The target is a BEN domain-containing protein from Ixodidae.

Target sequence: MQVHLGSDIHIPADKWQRLIDEPKDTLFVRKAAKAIWGLQNLYNRSITGTACRRYLYKGGGPGTSVKKALTPTKLQALKSAFEQHLEKYPSKVQNTKRRSNVNRYLADMLKVLKR

Starting antibody Fv, numbered sequentially along each chain: VH: EVQLVESGGGLVQPGGSLRLSCAASGYTFKFFTIHWVRQAPGKGLEWIGGIVPLYGSTIFSPKFKGRFTISADTSKNTAYLQMNSLRAEDTAVYYCARAFGFGELKYWGQGTLVTVSS VL: DIQMTQSPSSLSASVGDRVTITCRASSSSVELFLHWYQQKPGKAPKLLIYSASRLQSGVPSRFSGSRSGTDFTLTISSLQPEDFATYYCQQTAKGSTFGQGTKVEIK

Computed backbone of the complex, before any changes:
């Protein structure tokens, strides 16, 4: 059974259970991204995409492929899940600040997944 | 301090219409599903339907399909229940509630009474 | 559609008694999408247990929930005076459905 995160975005219930028990913001965002997109679908992606300047280069070298942006509806589903995390795990850090870090955590995770 | 406040209840004749409001505060309104649940006097809880404000998508109990509609205005942090062709059986306290994680209703309003009488 | 059959519809008990309330789902698709609520007269329902067995914050530990297949149980290990109320289960796997309620009264 999958948990509904809005629109038609779902994740498996067992993954959701493990996700909602994660108290750390960075690990929550990483686990949520893996659950929503799947590890293979996160490969060679960026939050906004890289097609603006270099997408025309389809050359044969490693790392020449165009980066595709994360799906906007799935990104909103992740942010919705993060709101639930914020309510479960209060912190001395203001929630406005914690929210502002989500894109950075995603970007950092996507960098690690390159290559 | 999540708060939900229902309003718009009152006396209405059979066949009439009424719109209830659920004013929300203390959280990011668009990201959480709002549900409507009613309770007739002396009876149990009955789920009507819900809306995800970000998308405007709704889901309804089959019992209420066609007579009731649910909408949300994210600029006003308010969800609405529009009830048409009201019957005496629709007399109840109407609650709005905000869903969490597994769909559990963690936060509830105080309820608003709708009385349908001839 | 998923039906939730709650039993008993009412029971009488004394302070200190162990109380057990059950809900049976008509479908195994409910899995862990079952929640328990307490309601006192004139008040909105209060969430006690979510996801079959998880205790909501601020709820006394005498309340517990469990699942066996499609059978779900709410247990109050030692009934207190403030526990005399009506209890509801709710499934959220497909739309939502409440059980019909169980009224717990003073014996």
């Amino acid at each position: 059974m999958q948990v509904h995160l809005g629109s038609d975005i779902h994740i498996p219930a067992d993954k959701w259970q493990r996700l909602i028990d994660e108290p750390k913001d960075t690990l929550f965002v990483r686990k949520a991204a893996k659950a929503i997109w799947g590890l293979q679908n996160l490969y060679n992606r960026s939050i906004t995409g890289t097609a603006c300047r270099r997408y025309l280069y389809k050359g044969g070298g490693p790392g020449t492929s165009v980066k595709k942006a994360l799906t906007p509806t799935k990104l909103q589903a992740l942010k919705s899940a993060f709101e639930q995390h914020l309510e479960k795990y209060p912190s001395k850090v203001q929630n406005t600040k914690r929210r502002s870090n989500v894109n950075r955590y995603l970007a950092d995770m996507l960098k690690v997944l390159k290559r | 301090e999540v708060q939900l406040v229902e309003s718009g209840g009152g006396l209405v004749q059979p066949g009439g219409s009424l719109r209830l409001s659920c004013a929300a505060s203390g959280y990011t309104f668009k990201f959480f599903t709002i549900h409507w649940v009613r309770q007739a006097p002396g009876k149990g809880l009955e789920w009507i339907g819900g809306i995800v404000p970000l998308y405007g998508s709704t889901i309804f109990s089959p019992k209420f399909k066609g007579r009731f509609t649910i909408s949300a205005d994210t600029s006003k942090n308010t969800a609405y229940l529009q009830m048409n062709s009201l019957r005496a059986e629709d007399t109840a306290v109407y609650y709005c509630a905000r869903a969490f994680g597994f769909g559990e209703l963690k936060y509830w309003g105080q309820g608003t009474l709708v009385t349908v009488s001839s | 559609d998923i039906q939730m059959t709650q039993s008993p519809s009412s029971l009488s008990a004394s302070v200190g008694d162990r109380v057990t309330i059950t809900c049976r789902a008509s479908s195994s698709s409910v899995e862990l999408f079952l929640h328990w609520y307490q309601q006192k007269p004139g008040k909105a329902p209060k969430l006690l247990i979510y996801s079959a067995s998880r205790l909501q914050s601020g709820v006394p530990s005498r309340f517990s929930g469990s699942r066996s297949g499609t059978d779900f149980t709410l247990t109050i290990s030692s009934l207190q005076p403030e526990d005399f109320a009506t209890y509801y289960c709710q499934q959220t796997a497909k739309g939502s459905t409440f059980g019909q309620g169980t009224k717990v009264e003073i014996k």

Every structure and binding outcome here comes from computation, and none has been measured.

The first variant is light-chain F33W/R54W. F33, in CDR-L1, rests against target M1, V3 and A13, while R54, in CDR-L2, forms a salt bridge with target D21 and lies near the like-charged K88. Were the binder to take on this pair, the predicted result would be a large loss of binding. No reliable pose emerges. Losing the salt bridge or crowding the F33 site could each be responsible, and the starting design remains the reference.

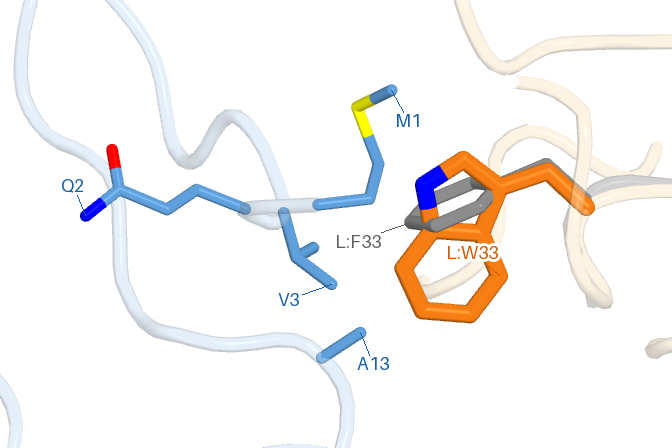
Light-chain F33W overlaid on the reference pose by target M1, V3 and A13, with the old side chain gray, the new one orange and target residues blue. Throughout, dashed lines are the polar contacts of just the one model drawn; the discussion ignores those that don't recur across predictions.

Next, heavy-chain G101P comes with light-chain R54F. The backbone of G101, in CDR-H3, hydrogen-bonds to target Q84, and R54 pairs with D21. The target is predicted to associate far less readily with this variant, and the model cannot settle on a complex. Proline restricts the loop and has no backbone NH, while phenylalanine cannot form a salt bridge, so either could be the cause.

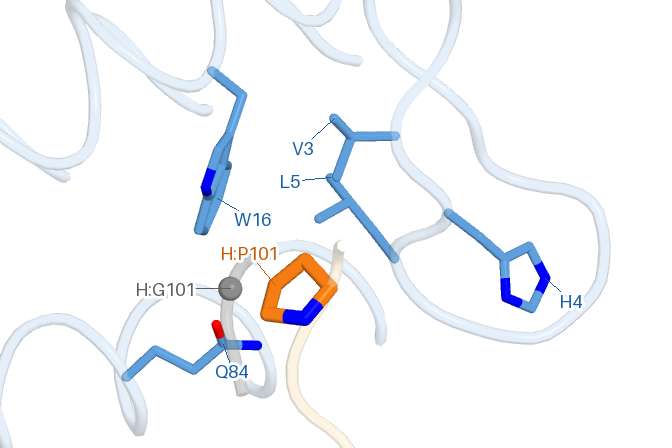
Heavy-chain G101P with target V3, H4, L5, W16 and Q84.

Heavy-chain G101Y is then combined with light-chain L32Y/T92S. G101 offers its backbone bond to target Q84, L32 grazes Q17, and T92 has no lasting contact. As far as predicted binding goes, the combination is beneficial, and it becomes the reference.

Y101 keeps the backbone bond, lies against target L5, W16, S80 and Q84, and hydrogen-bonds to S80. Y32 packs on Q17, while S92 stays off the target. Light-chain R54 also gains contact with I20 and a bond to the Q17 backbone. The tyrosines plausibly fill unused space, though neither is tested alone.

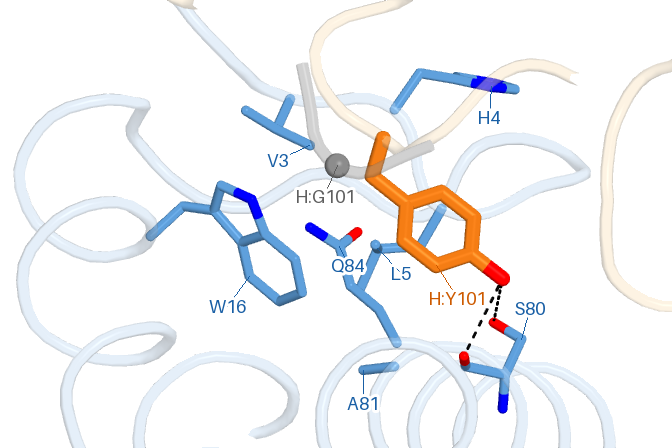
Heavy-chain G101Y with target L5, W16, S80, Q84 and their neighbors.

Light-chain Y32E/A93M replaces the ring on target Q17 and an alanine that only brushes M1. Introduce these and what you get is a steep decline in predicted binding. E32 now sits against target A13 and M93 against H10, while heavy-chain Y55 loses G6 and S7 and heavy-chain F102 loses V3. The fit seems to shift as a whole, and the new contacts apparently do not compensate.

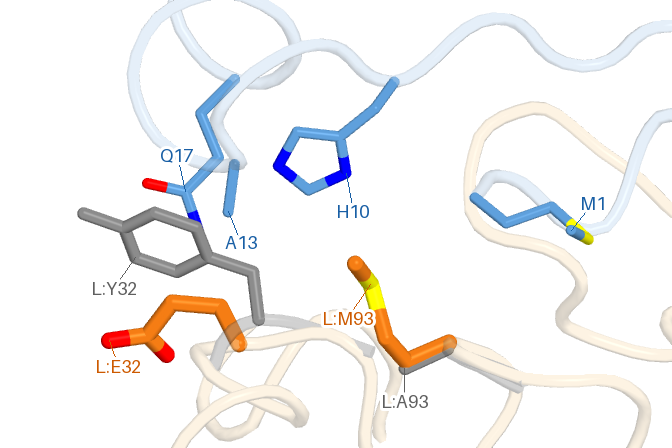
Light-chain Y32E/A93M by target M1, H10, A13 and Q17, with the reference overlaid on the variant's pose.

Heavy-chain Y55R is paired with light-chain Y50N. Y55, in CDR-H2, covers target G6 and S7, and the framework residue Y50 just reaches K88. With both swaps, the modelled result is a large loss of binding. R55 only skims target S7, D8 and T73, and N50 touches nothing consistently. Light-chain Y32, S51 and R54 all lose interactions with Q17, suggesting that Y50 may support its neighbors, although the arginine could also be responsible.

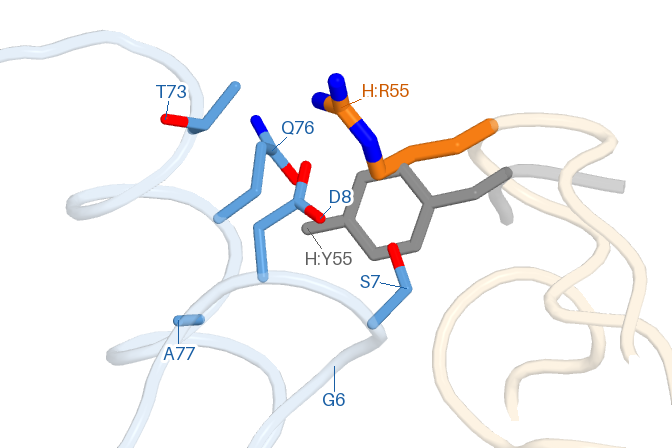
Heavy-chain Y55R with target G6, S7, D8, T73, Q76 and A77.

Heavy-chain Y107W and light-chain A93L enlarge residues that make glancing contact with target E87 and M1, respectively. This variant is expected to associate less readily than the reference. W107 still only grazes E87, and L93 has no persistent contact. The added bulk gains no packing, but the contacts do not explain the decline.

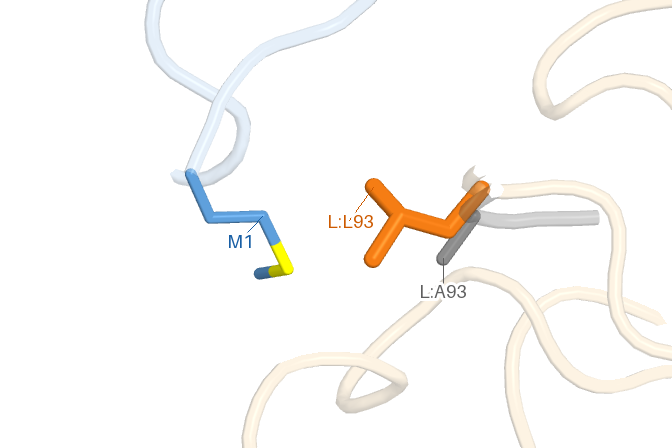
Light-chain A93L beside target M1.

Heavy-chain Y107R comes next, with light-chain F33L/R54Y. Y107 brushes target E87, F33 covers M1, Q2, V3 and A13, and R54 engages Q17, I20 and D21. For predicted binding, the set is strongly detrimental, leaving no trustworthy pose. A third aromatic replacement for R54 points toward a need for its positive charge, but each has come with other swaps.

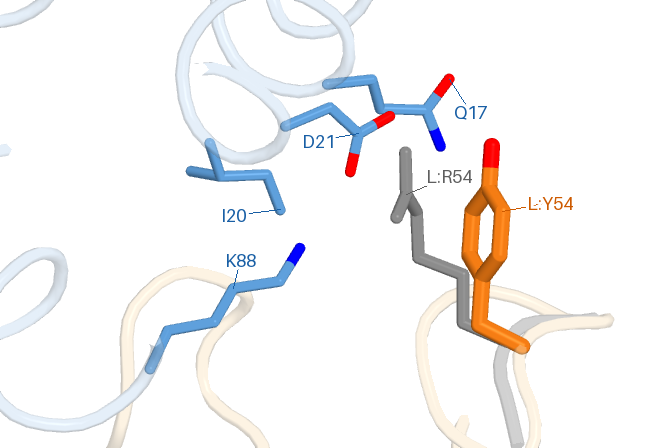
Light-chain R54Y overlaid on the reference pose, with target Q17, I20, D21 and K88.

Heavy-chain Y27L/F102Y is joined by light-chain F33N. Y27 is marginally in touch with target E87, F102 nestles against V3, W16, Q17 and I20, and F33 lies across M1 to V3 and A13. Make these swaps and predicted binding falls sharply, with no dependable complex to inspect. Both phenylalanines face largely nonpolar surface, where a hydroxyl or amide might lose its water without finding a partner.

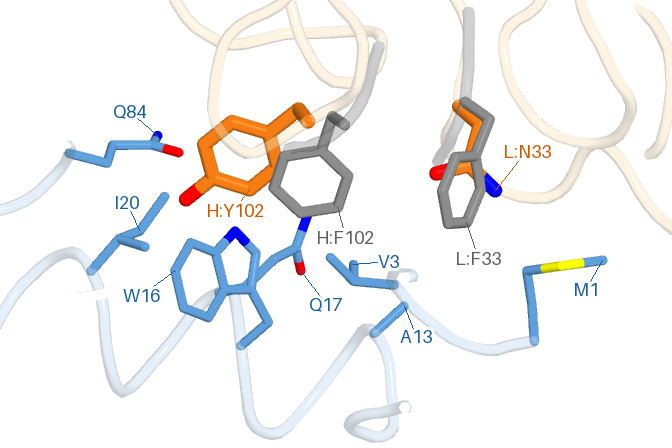
Heavy-chain F102Y and light-chain F33N overlaid on the reference pose, near target M1, V3, A13, W16, Q17 and I20.

Light-chain S29Y/Y32N changes a serine at the fringe of target M1 and the tyrosine on Q17. Were the binder to adopt both, a large loss of binding would be expected. Y29 packs on M1, but N32 has no stable contact, and light-chain R54 loses its bond to the Q17 backbone. Together with the Y32E variant, this suggests that a smaller polar side chain is a poor substitute for the ring.

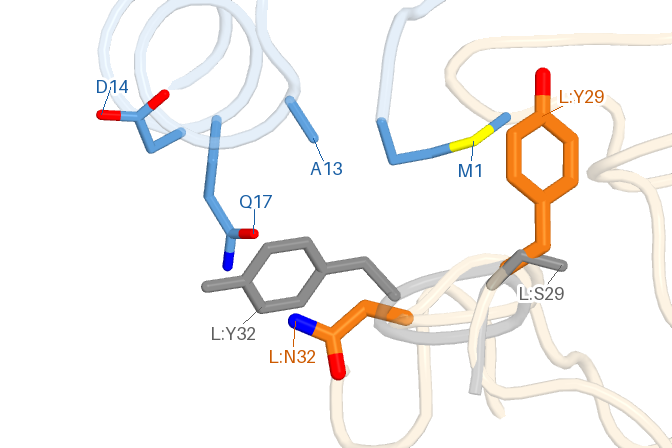
Light-chain S29Y/Y32N with target M1, A13, D14 and Q17.

Heavy-chain Y101L accompanies light-chain R54S. Y101 occupies the site formed by target L5, W16, S80 and Q84, and R54 spans Q17, I20 and D21. The variant is predicted to associate much less readily, and its placement is uncertain. Leucine lacks the hydroxyl for bonding to S80, and serine cannot replace the salt bridge. Because serine is small, excess bulk is unlikely to explain all the R54 results.

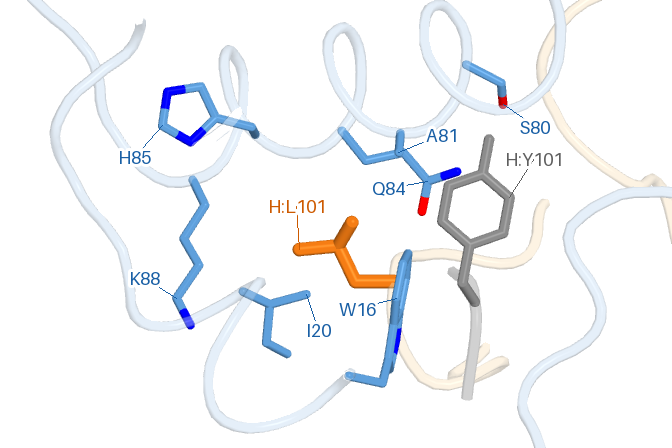
Heavy-chain Y101L with target W16, S80, A81, Q84 and nearby residues.

Heavy-chain L54A and light-chain S29R alter residues that, in the reference, only skim target Q76 and M1, respectively. In terms of computed binding, the pair is detrimental. Both replacements remain just as peripheral, while heavy-chain V52 gains packing on target G6 and heavy-chain Y55 on T73 and Q76. These contacts give no clear reason for the drop.

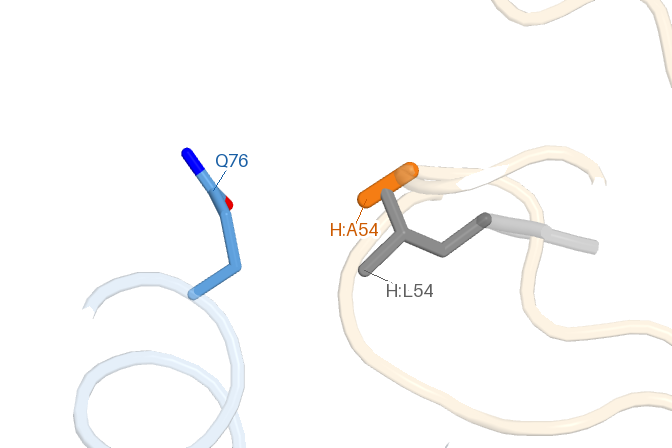
Heavy-chain L54A beside target Q76.

Heavy-chain L54F/F102L exchanges residue types between the edge of target Q76 and the V3, W16, Q17 and I20 patch. Introduce it and you get a large decline in modelled binding. F54 packs on Q76, but L102 hardly reaches V3 and I20, and heavy-chain T28 loses its hydrogen bond to E83. The likeliest reading is that the patch needs a broad ring, and hydrophobicity alone is not enough.

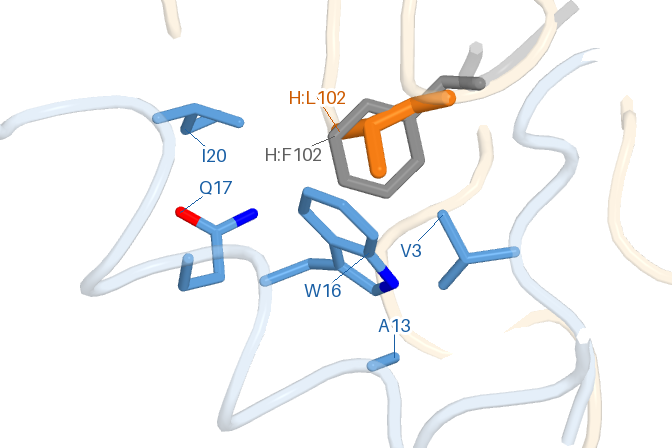
Heavy-chain F102L with target V3, A13, W16, Q17 and I20.

Heavy-chain Y55H is tried with light-chain S29Y. The tyrosine being replaced rests on target G6 and S7, and the serine brushes M1. Taking on these swaps results in a predicted loss of binding. H55 packs against S7 and hydrogen-bonds to it but no longer covers G6, while Y29 again meets M1. The smaller ring may cover this loop less well, though S29Y could contribute.

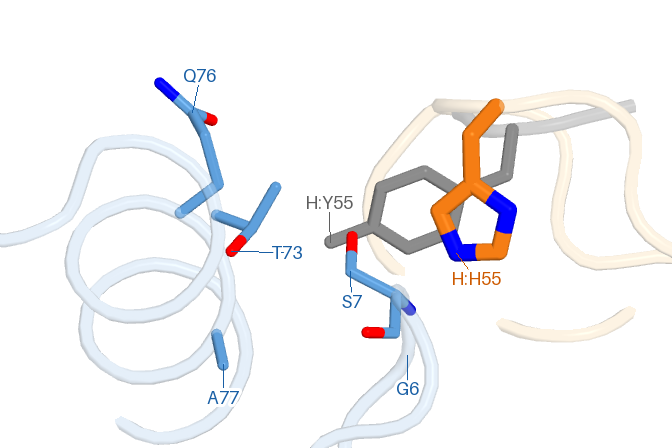
Heavy-chain Y55H with target G6, S7, T73, Q76 and A77.

Heavy-chain F31S/Y55G removes the CDR-H1 ring lying along target K79, S80 and E83, along with the ring on G6 and S7. The target is expected to associate less readily with this variant. S31 retains S80 and E83 and makes a backbone bond to S80, but loses K79, while G55 has no lasting contact. Reduced packing is the probable cost, perhaps cushioned by a backbone bond that needs no particular side chain.

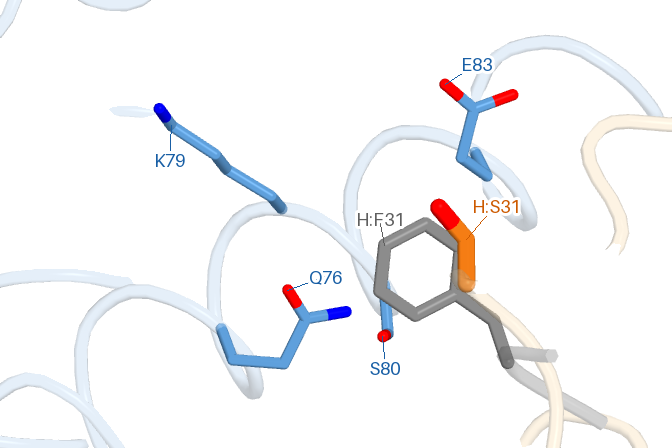
Heavy-chain F31S with target Q76, K79, S80 and E83.

Heavy-chain T28F/F32S is combined with light-chain S29A. T28 hydrogen-bonds to target E83, F32 packs against that same glutamate, and S29 grazes M1. Where predicted binding is concerned, this is highly detrimental, and no convincing pose is found. The heavy-chain swaps remove both a polar partner and a packing partner of E83, which may loosen the hold on that helix.

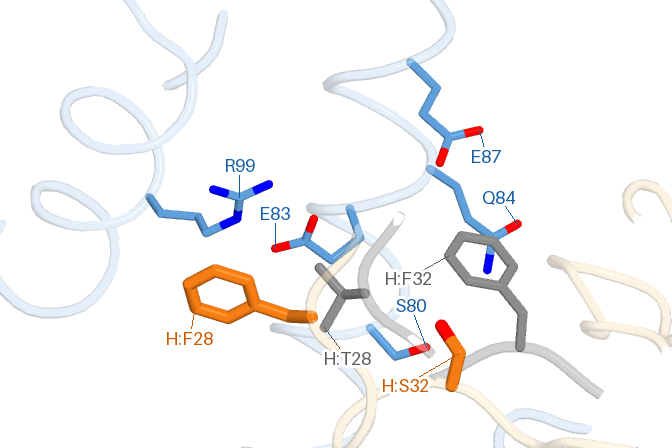
Heavy-chain T28F/F32S with target S80, E83, Q84, E87 and R99.

Heavy-chain F31L/Y101F comes with light-chain A93G. F31 lies on target K79, S80 and E83, Y101 packs around W16 and hydrogen-bonds to S80, and A93 just meets M1. Put these in and computed binding declines steeply, without a reliable pose. A ring at 101 may need its hydroxyl to suit the partly polar site, but the other swaps prevent a firm conclusion.

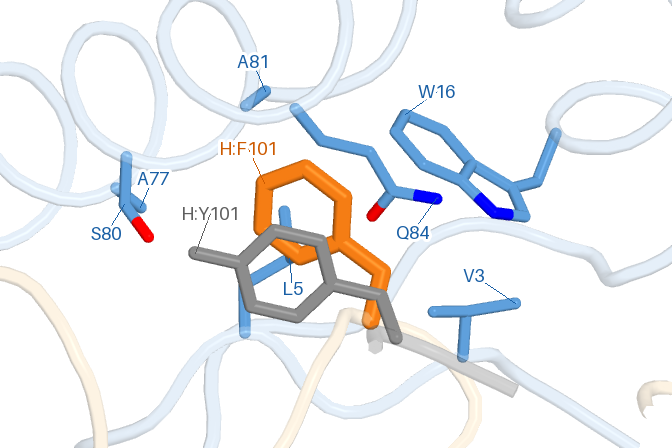
Heavy-chain Y101F with target L5, W16, S80, Q84 and their neighbors.

Heavy-chain V52E/Y101G changes a CDR-H2 valine with no steady contact and removes the tyrosine from target L5, W16, S80 and Q84. Were the binder to take on this pair, the predicted result would be improved binding, so it becomes the reference.

E52 packs on target H4 and G6 and hydrogen-bonds to the S7 backbone, while G101 makes only light contact. Heavy-chain Y55 trades G6 for T73, light-chain F33 loses A13, and light-chain R54 loses its Q17 backbone bond. The carboxylate plausibly supplies an anchor that valine could not, and glycine may let CDR-H3 settle differently. Their shares are unknown, but Y101 is dispensable in this setting.

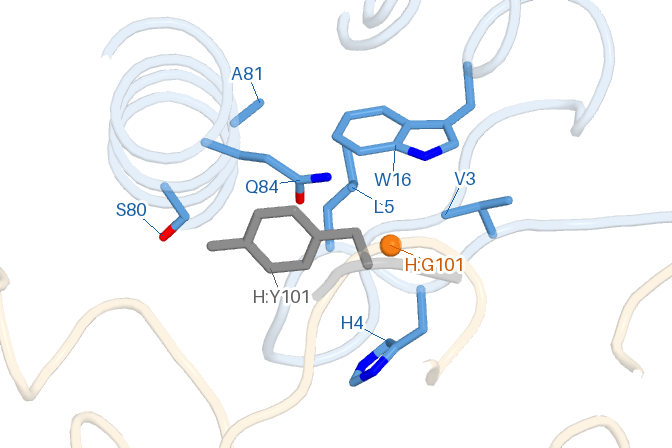
Heavy-chain Y101G with target V3, H4, L5, W16, S80, A81 and Q84.

Heavy-chain E104Y and light-chain E31I replace a glutamate that grazes target Q84 and another that packs on M1. This variant is predicted to associate more readily than the reference and is carried forward. Y104 still only grazes Q84, and I31 stays on M1. Heavy-chain F102 gains packing on A13 and I20, and light-chain Y32 on A13. Isoleucine suits methionine's nonpolar side chain, and shedding negative charge may help near target D14, D21 and E87, though neither swap is isolated.

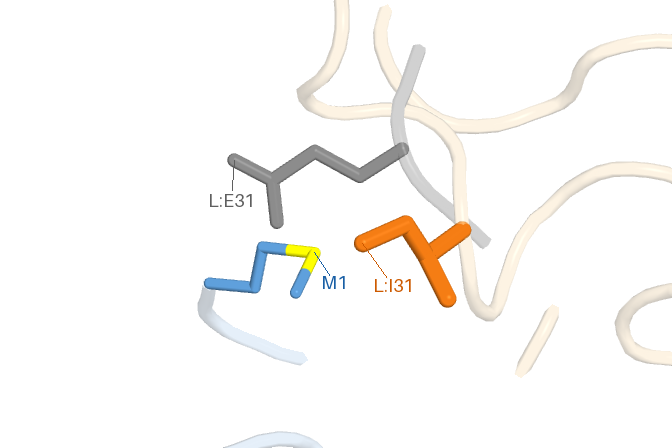
Light-chain E31I beside target M1.

That variant is the best overall, with a confident modelled interface and far better predicted binding than the start. It carries heavy-chain V52E/E104Y and light-chain E31I/L32Y/T92S, with heavy-chain 101 back to glycine.

Final sequence: VH: EVQLVESGGGLVQPGGSLRLSCAASGYTFKFFTIHWVRQAPGKGLEWIGGIEPLYGSTIFSPKFKGRFTISADTSKNTAYLQMNSLRAEDTAVYYCARAFGFGYLKYWGQGTLVTVSS VL: DIQMTQSPSSLSASVGDRVTITCRASSSSVIYFLHWYQQKPGKAPKLLIYSASRLQSGVPSRFSGSRSGTDFTLTISSLQPEDFATYYCQQSAKGSTFGQGTKVEIK

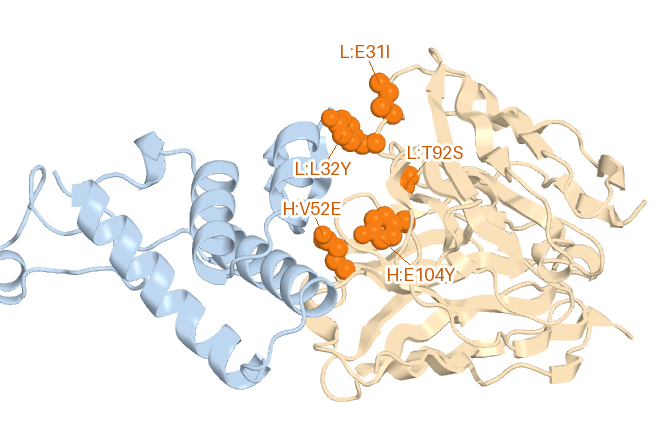
The final complex, with the target pale blue, the binder pale orange and side chains that differ from the start as orange spheres.

For this target, the predictions favor aromatic packing supported by well-placed polar groups. Heavy-chain F102 covers target V3, A13, W16, Q17 and I20. In the final model, heavy-chain F100 lies on L5, W16, S80, A81 and Q84, much of the site Y101 once filled, with glycine beside it. Heavy-chain F31 and F32 line the helix from K79 to Q84, and heavy-chain Y55 covers S7 and T73. On the light chain, nonpolar I31 and F33 suit target M1, and Y32 spans M1, A13, D14 and Q17.

The favored polar groups are heavy-chain E52, which ends up bonded to target H4 and the S7 backbone, and the arginines that pair light-chain R54 with D21 and heavy-chain R98 with E87. R98 is never varied, and swaps always come in groups, so these preferences remain inferences. The predictions argue against removing light-chain R54, replacing the rings at heavy-chain 55 and 102 or light-chain 32 and 33, and adding bulk at peripheral positions such as light-chain 29 and 93.